The target is a glyoxalase-like domain from Sphingobacteriaceae: MEGLKSGVFITFSGNCRKALTFYQTCFGGTLEFHMFGQAVDGNSEVPVVSASLIAPGVIIYGSDLVHDEGRKIGNYVSMFLTCPDVARRRMLMAKLARPERPPSADKLHDKLVEVVDPFDVRWILSI

The starting binder is an antibody Fv: VH: EVQLVQSGAEVKKPGASVKVSCKASGYNITDNPLHWVRQAPGQGLEWIGYILIIYNFTTYRRKFQGRVTMTADTSTSTVYMELSSLRSEDTAVYYCARKISGALLSFALKYWGQGTLVTVSS VL: DVQVTQSPSSLSASVGDRVTITCRSSQSLENMFGINLLSWYLHKPGKAPQLLIYEADNRLSGVPDRFSGSGSGTDFTLTISSLQPEDFATYYCQQTLNVPYTFGQGTKVEIK

Folding the sequences together gives this model.
């Protein structure tokens, strides 16, 4: 549809800055942040009003502003990425995975692989 | 319905402190910033700061840093603003206010308390 | 800090007049989503401020349609198409892009 663009908008729990910085290490791209406060004492714990990571093929928006209904972490939505090949997907799986749950080697030939990252965001990676 | 009800007028001497309360109803105060704004006689509106309870986060305009403290009691749905080392120029009506509902990233202040007059005089 | 400056500081007008108040920001108020985070308020002595316009041009539900907001970036306008007796008040713009969320100095609209 002409004029339609999509991206994901993710609500975090006060750690939006850390999350999008982490995604930048995974996908590259440009970060922009608008913060709830000025750096009075240089505290990195200042929550984020809105943020963006704009990378090739990946657009992620984030906020620490909680919705009126509250925040719930669910399992029914995943970020979907089409990777160029198995090698690139393997690299992304390794970057996204939690340190305590490394990617299983026996899933490398599957067409779809799931990863849950350190910020409880779910990813489905295809080849 | 969001409602904000403030404590009554205060008369203070220079050097004292004042603590103004804002009791909120109709929403969960932990999830929405509560702002404080004042107006001194003959002056415009001046934003003081806000508290975002869920992250234990406060931010204040620089001129108030070190003299203002915002706290909350979630069991009574009440936010407090305390201003210390009062001067005559702190004489003003103090308002608590909350952002509009539904406009996700807008901090336009739709809901206001009735105001609390604080008078600082010798 | 972001500075916002209103013009004029005061004006005299008659019922039925078209009134225009401007607000100029020291930097663009457009966020990463293209939304201009500029609000307009009406304030009368003894009453709390009343939100009229948010996001530069969105009239709050219940605000009469004679009030309209326009502008983008650094230049914004509040227009009252036909001034009514209850509109004699002081008007403020406020930016909420960056802390501190500064107000303009105000524009007092007085009866002529």

The site spans target strands carrying F9, H34, V49 and Y61, and loops that include F12 to G14, F36, P47 and D64 to G70. Binder residues are marked VH or VL, and unmarked residues are the target's. Numbering runs sequentially along each chain, not by an antibody scheme. Every structure and binding outcome here is a computer prediction, not a measurement.

Q: What does VL L97N do to affinity for the target?

A: It leaves predicted affinity about unchanged. Leucine and asparagine both only graze H34 from this CDR-L3 position. The starting design remains the running best.

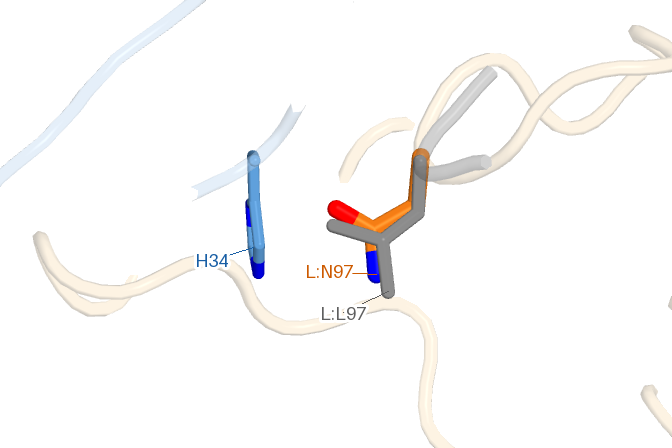
VL L97N beside H34, with the old side chain in gray, the new one in orange and the target in blue. Dashes in these pictures mark polar contacts in a single prediction; the description keeps to bonds found in a majority of the models.

Q: Suppose we introduce VH D31G + VH L52I + VL Y101F. What happens to binding?

A: Predicted binding stays put. VH G31 trades contact with V66 for a backbone hydrogen bond to D68, VH I52 adds L65 to F36, and VL 101 stays off the target. Nearby, VH F57 loses F36 and G37, so gains and losses may cancel. Nothing is kept.

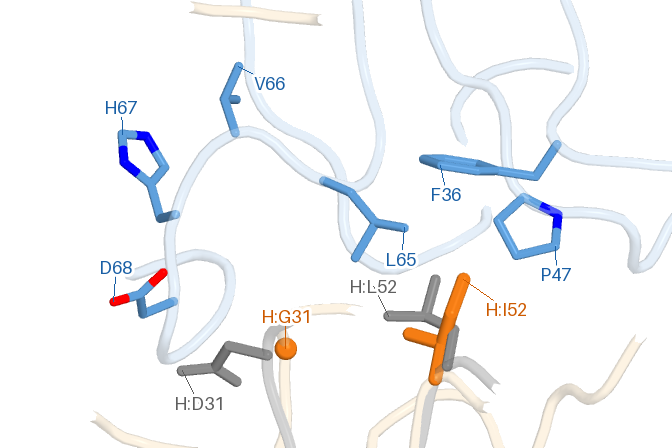
VH L52I and VH D31G with F36, L65, V66 and D68.

Q: What does VH F107Y + VL M32I + VL V99I do to the interaction?

A: It loosens the modelled interaction, and is dropped. VH Y107 loses V49 and VL I32 loses H34 and S52, though VL I99 gains F36. Branched isoleucine may follow the strands less well than flexible methionine, but this step cannot separate the mutations.

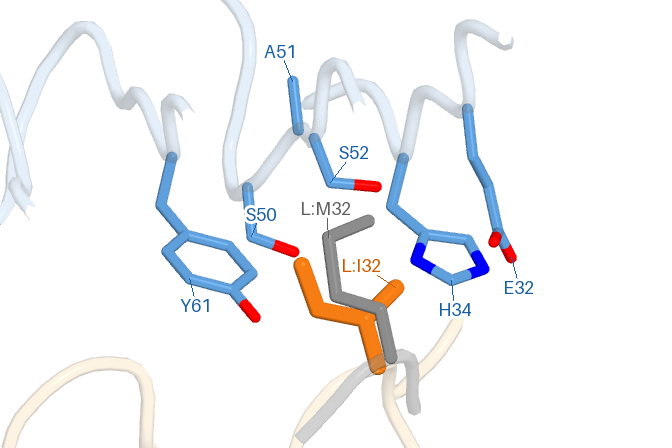
VL M32I with E32, H34 and S50 to S52.

Q: If we swap in VH D31H, does the binder hold on any differently?

A: Yes, it is predicted to hold on better, and this becomes the running best. Both side chains rest against V66, so that contact doesn't explain the gain. Removing a negative charge near acidic D68 and E69 might help, although glycine also did that, alongside other mutations, with no net benefit.

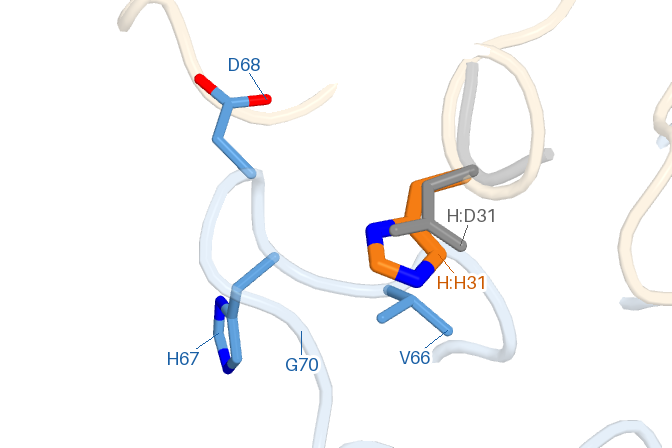
VH D31H with V66, H67, D68 and G70.

Q: Which way does affinity move with VH L52W + VH Y55W + VH L105I?

A: Sharply downward in the prediction, so none is kept. VH Y55 hydrogen bonds to the backbone of F12, G14 and D64; tryptophan covers the same patch but retains only the D64 bond. VH W52 adds L65, while VH I105 trades F9 for L65. Extra bulk seems a poor substitute for well-placed hydrogen bonds.

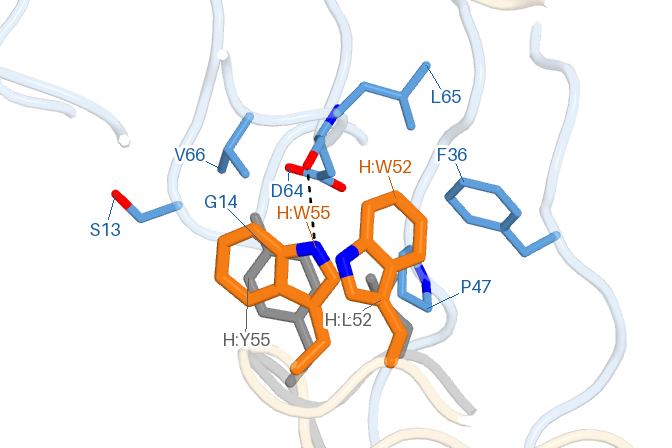
VH Y55W and VH L52W with G14, F36, P47, D64 and L65.

Q: Tell me what VH P33L + VH Y50F does to affinity.

A: It raises predicted affinity, and both mutations join the running best. VH L33 settles against F36, which proline only brushed. VH F50 gives up a hydrogen bond to the F36 backbone but stays against that residue. Elsewhere, VL V99 reaches F36 and the VL L97 backbone bonds to H34. A more nonpolar surround plausibly suits the F36 ring, though neither mutation can claim the credit alone.

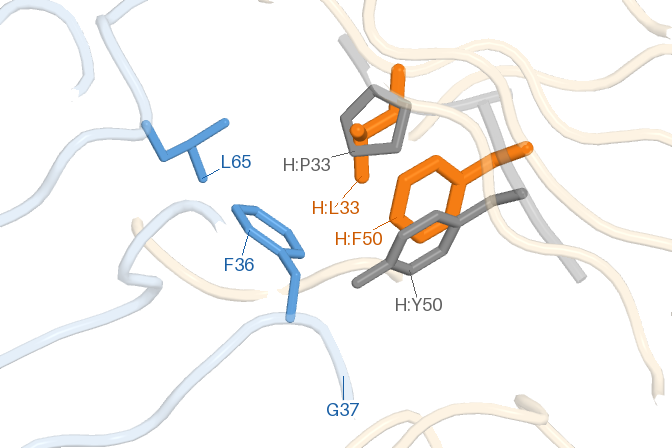
VH Y50F and VH P33L with F36, G37 and L65.

Q: What happens to binding if we introduce VH K99R + VL L97N?

A: Computed binding stays about level, and the running best stands. Neither lysine nor arginine at VH 99 engages the target steadily. VL N97 loses leucine's packing against H34 but keeps the hydrogen bond, which comes from its backbone.

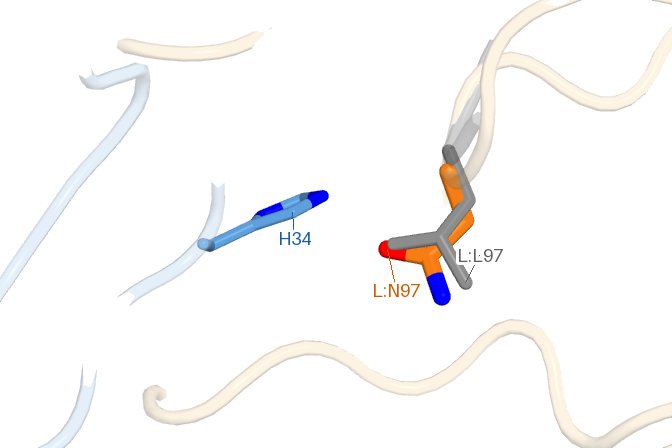
VL L97N next to H34.

Q: Say what VH N28Q + VH Y55T does to the interaction.

A: It loosens the predicted interaction, and both are discarded. VH T55 loses tyrosine's hydrogen bonds and only skims S13, G14 and P47, probably because it is too short. VH Q28 gives up just a faint touch on D68, making it the less likely cause.

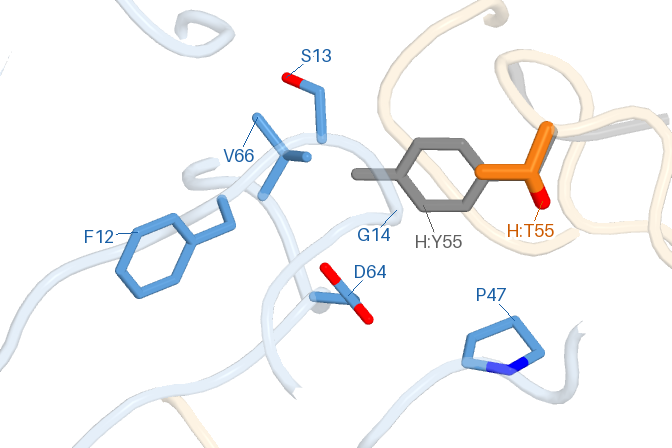
VH Y55T with F12 to G14, P47 and D64.

Q: With VH N32F + VH A103R + VL L97N swapped in, does the binder's hold change?

A: Yes, the modelled hold improves, and all three carry forward. VH F32 lies against D68, which asparagine hardly reached, and neighboring VH H31 gains a hydrogen bond to the G70 backbone. VH R103 makes no steady contact, and VL N97 keeps its bond to H34. Since VL L97N looked neutral earlier, a better-seated CDR-H1 is a reasonable guess, though arginine's charge could also help near this acidic loop.

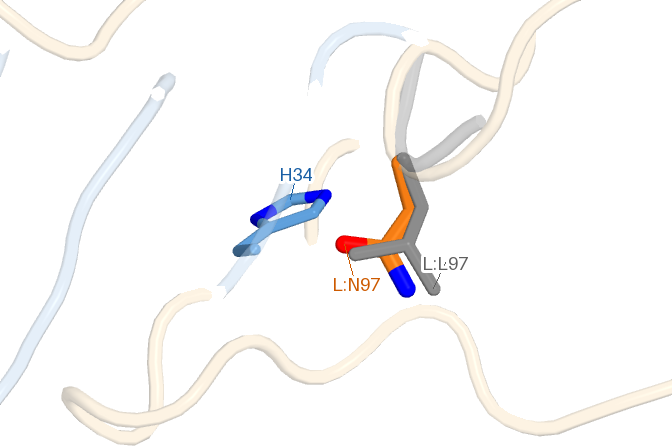
VL L97N and the target's H34.

Q: In which direction does affinity move with VH F32M + VH F57M + VH L105W?

A: Downward, as computed, so the running best stays. VH M32 lets go of D68, VH M57 loses V46, and VH W105 loses leucine's contacts with F9 and S50. The VH H31 bond to G70 goes too. Methionine may lack the flat face these spots suit, and tryptophan may be too large to sit where leucine does.

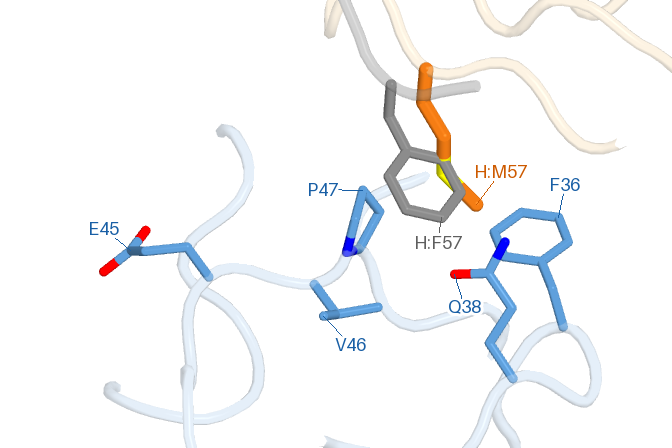
VH F57M with F36, V46 and P47.

Q: What does VH F57Y do to affinity?

A: It leaves expected affinity much the same, and is not adopted. Both rings touch F36, V46 and P47, suggesting that the ring does the work and the hydroxyl is merely tolerated.

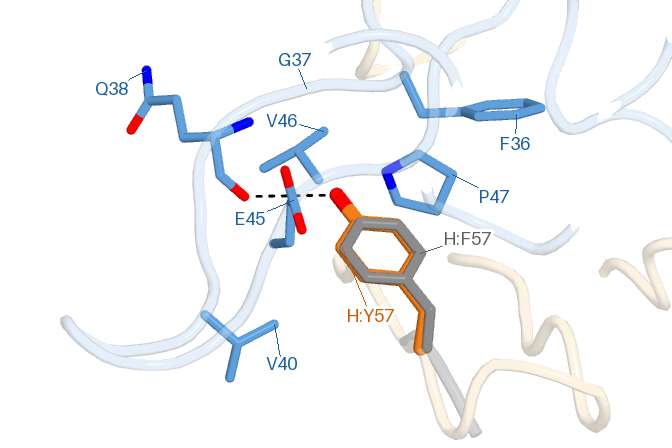
VH F57Y with F36, V46 and P47.

Q: Suppose we introduce VH H31N + VH F57I + VH L104N. What happens to binding?

A: Predicted binding decreases steeply, and the set is dropped. VH N31 keeps only V66, losing histidine's hydrogen bonds to the D68 and G70 backbone. VH I57 keeps only P47. VH N104 loses F9, L65, V66 and H67, a largely nonpolar patch that probably suits leucine better than an amide. Any of these losses could contribute.

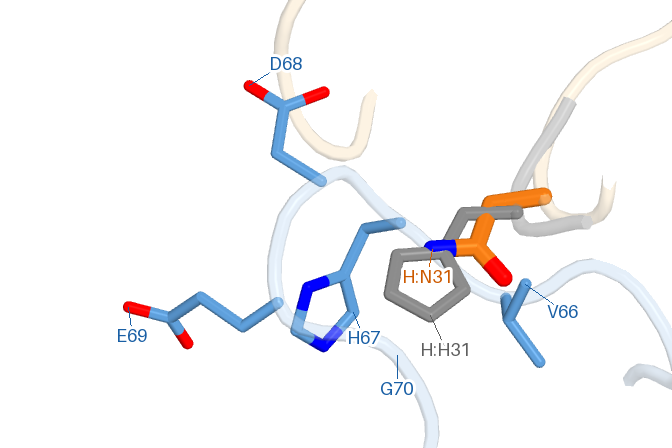
VH H31N with the loop from V66 to G70.

Q: What does VL L37N do to the interaction?

A: Nothing notable; the modelled interaction holds. Leucine only brushes H34 and asparagine has no stable contact, so there seems little to lose. The running best keeps leucine.

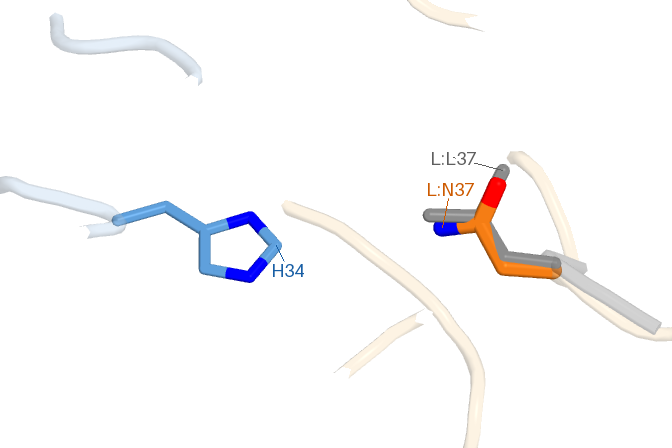
VL L37N near H34.

Q: If we swap in VH Y55N + VH L105W + VH F107Y, does the binder hold on differently?

A: Yes, its predicted hold is far weaker, and nothing carries forward. VH N55 is polar but apparently too short to make tyrosine's hydrogen bonds. VH W105 again loses F9 and S50. VH Y107 retains F36, V49 and L65, so the contacts point toward the other two mutations.

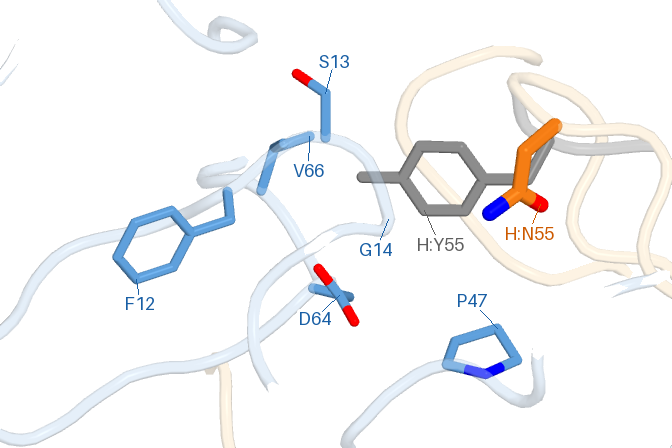
VH Y55N with F12 to G14, P47 and D64.

Q: Which way does affinity go with VH L52V + VH Y55F?

A: Downward in the model, so neither is kept. VH F55 preserves the ring's packing but has no hydroxyl to bond with the backbone of F12, G14 and D64. That suggests the hydroxyl matters, with the caveat that the smaller VH V52 also loses P47.

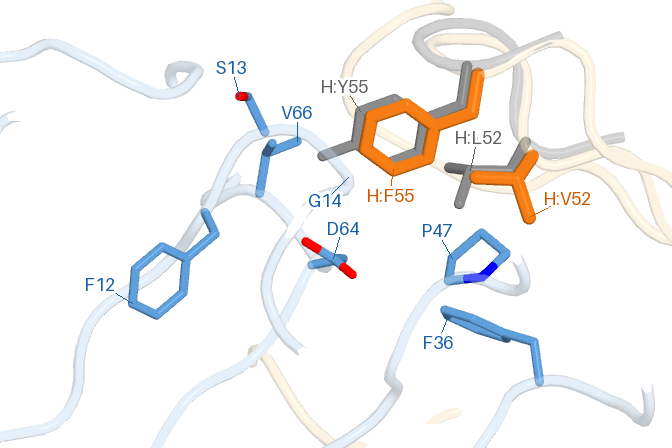
VH Y55F and VH L52V with F12 to G14, P47 and D64.

Q: Tell me what VH Y55Q + VH L104S + VL N97S does to affinity.

A: It lowers predicted affinity greatly, and the running best stands. VH Q55 retains P47 and the D64 bond but loses F12 to G14. Small, polar VH S104 leaves the patch around F9 and L65. VL S97 preserves the backbone bond to H34, so the VH mutations are the likelier causes.

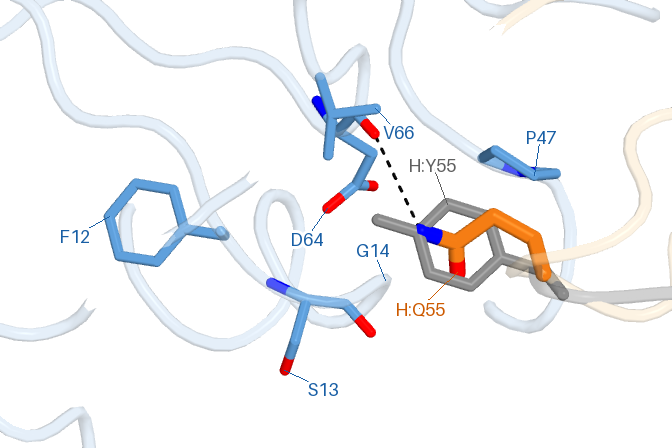
VH Y55Q with F12 to G14, P47 and D64.

The best design overall carries VH D31H + VH N32F + VH P33L + VH Y50F + VH A103R + VL L97N. It is predicted to bind far better than the start, with a confidently modelled interface.

Its sequence is: VH: EVQLVQSGAEVKKPGASVKVSCKASGYNITHFLLHWVRQAPGQGLEWIGFILIIYNFTTYRRKFQGRVTMTADTSTSTVYMELSSLRSEDTAVYYCARKISGRLLSFALKYWGQGTLVTVSS VL: DVQVTQSPSSLSASVGDRVTITCRSSQSLENMFGINLLSWYLHKPGKAPQLLIYEADNRLSGVPDRFSGSGSGTDFTLTISSLQPEDFATYYCQQTNNVPYTFGQGTKVEIK

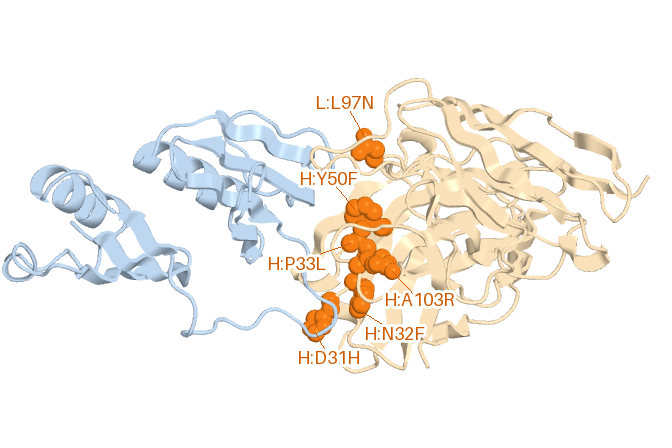
The final complex, with the target in pale blue, the binder in pale orange and side chains that differ from the start as orange spheres.

Against this target, the predictions favor tyrosine at VH 55, with its ring against S13, G14 and P47 and hydrogen bonds to the target's backbone. Every design replacing it fares worse, although each has other mutations too. Around F36 they favor nonpolar side chains: VH L33, VH F50, VH F107 and VL V99, with phenylalanine or tyrosine at VH 57. Along V66 to G70 they favor VH H31, the only mutation to help on its own, and probably VH F32.

Leucines at VH 104 and VH 105 cover F9, and VL M32 lies across the strands. VL 97 bonds to H34 through its backbone and appears tolerant of substitution. The predictions argue against shortening VH 55 or removing its hydroxyl, losing the ring at VH 57, placing small polar residues at VH 104, and putting tryptophan at VH 105.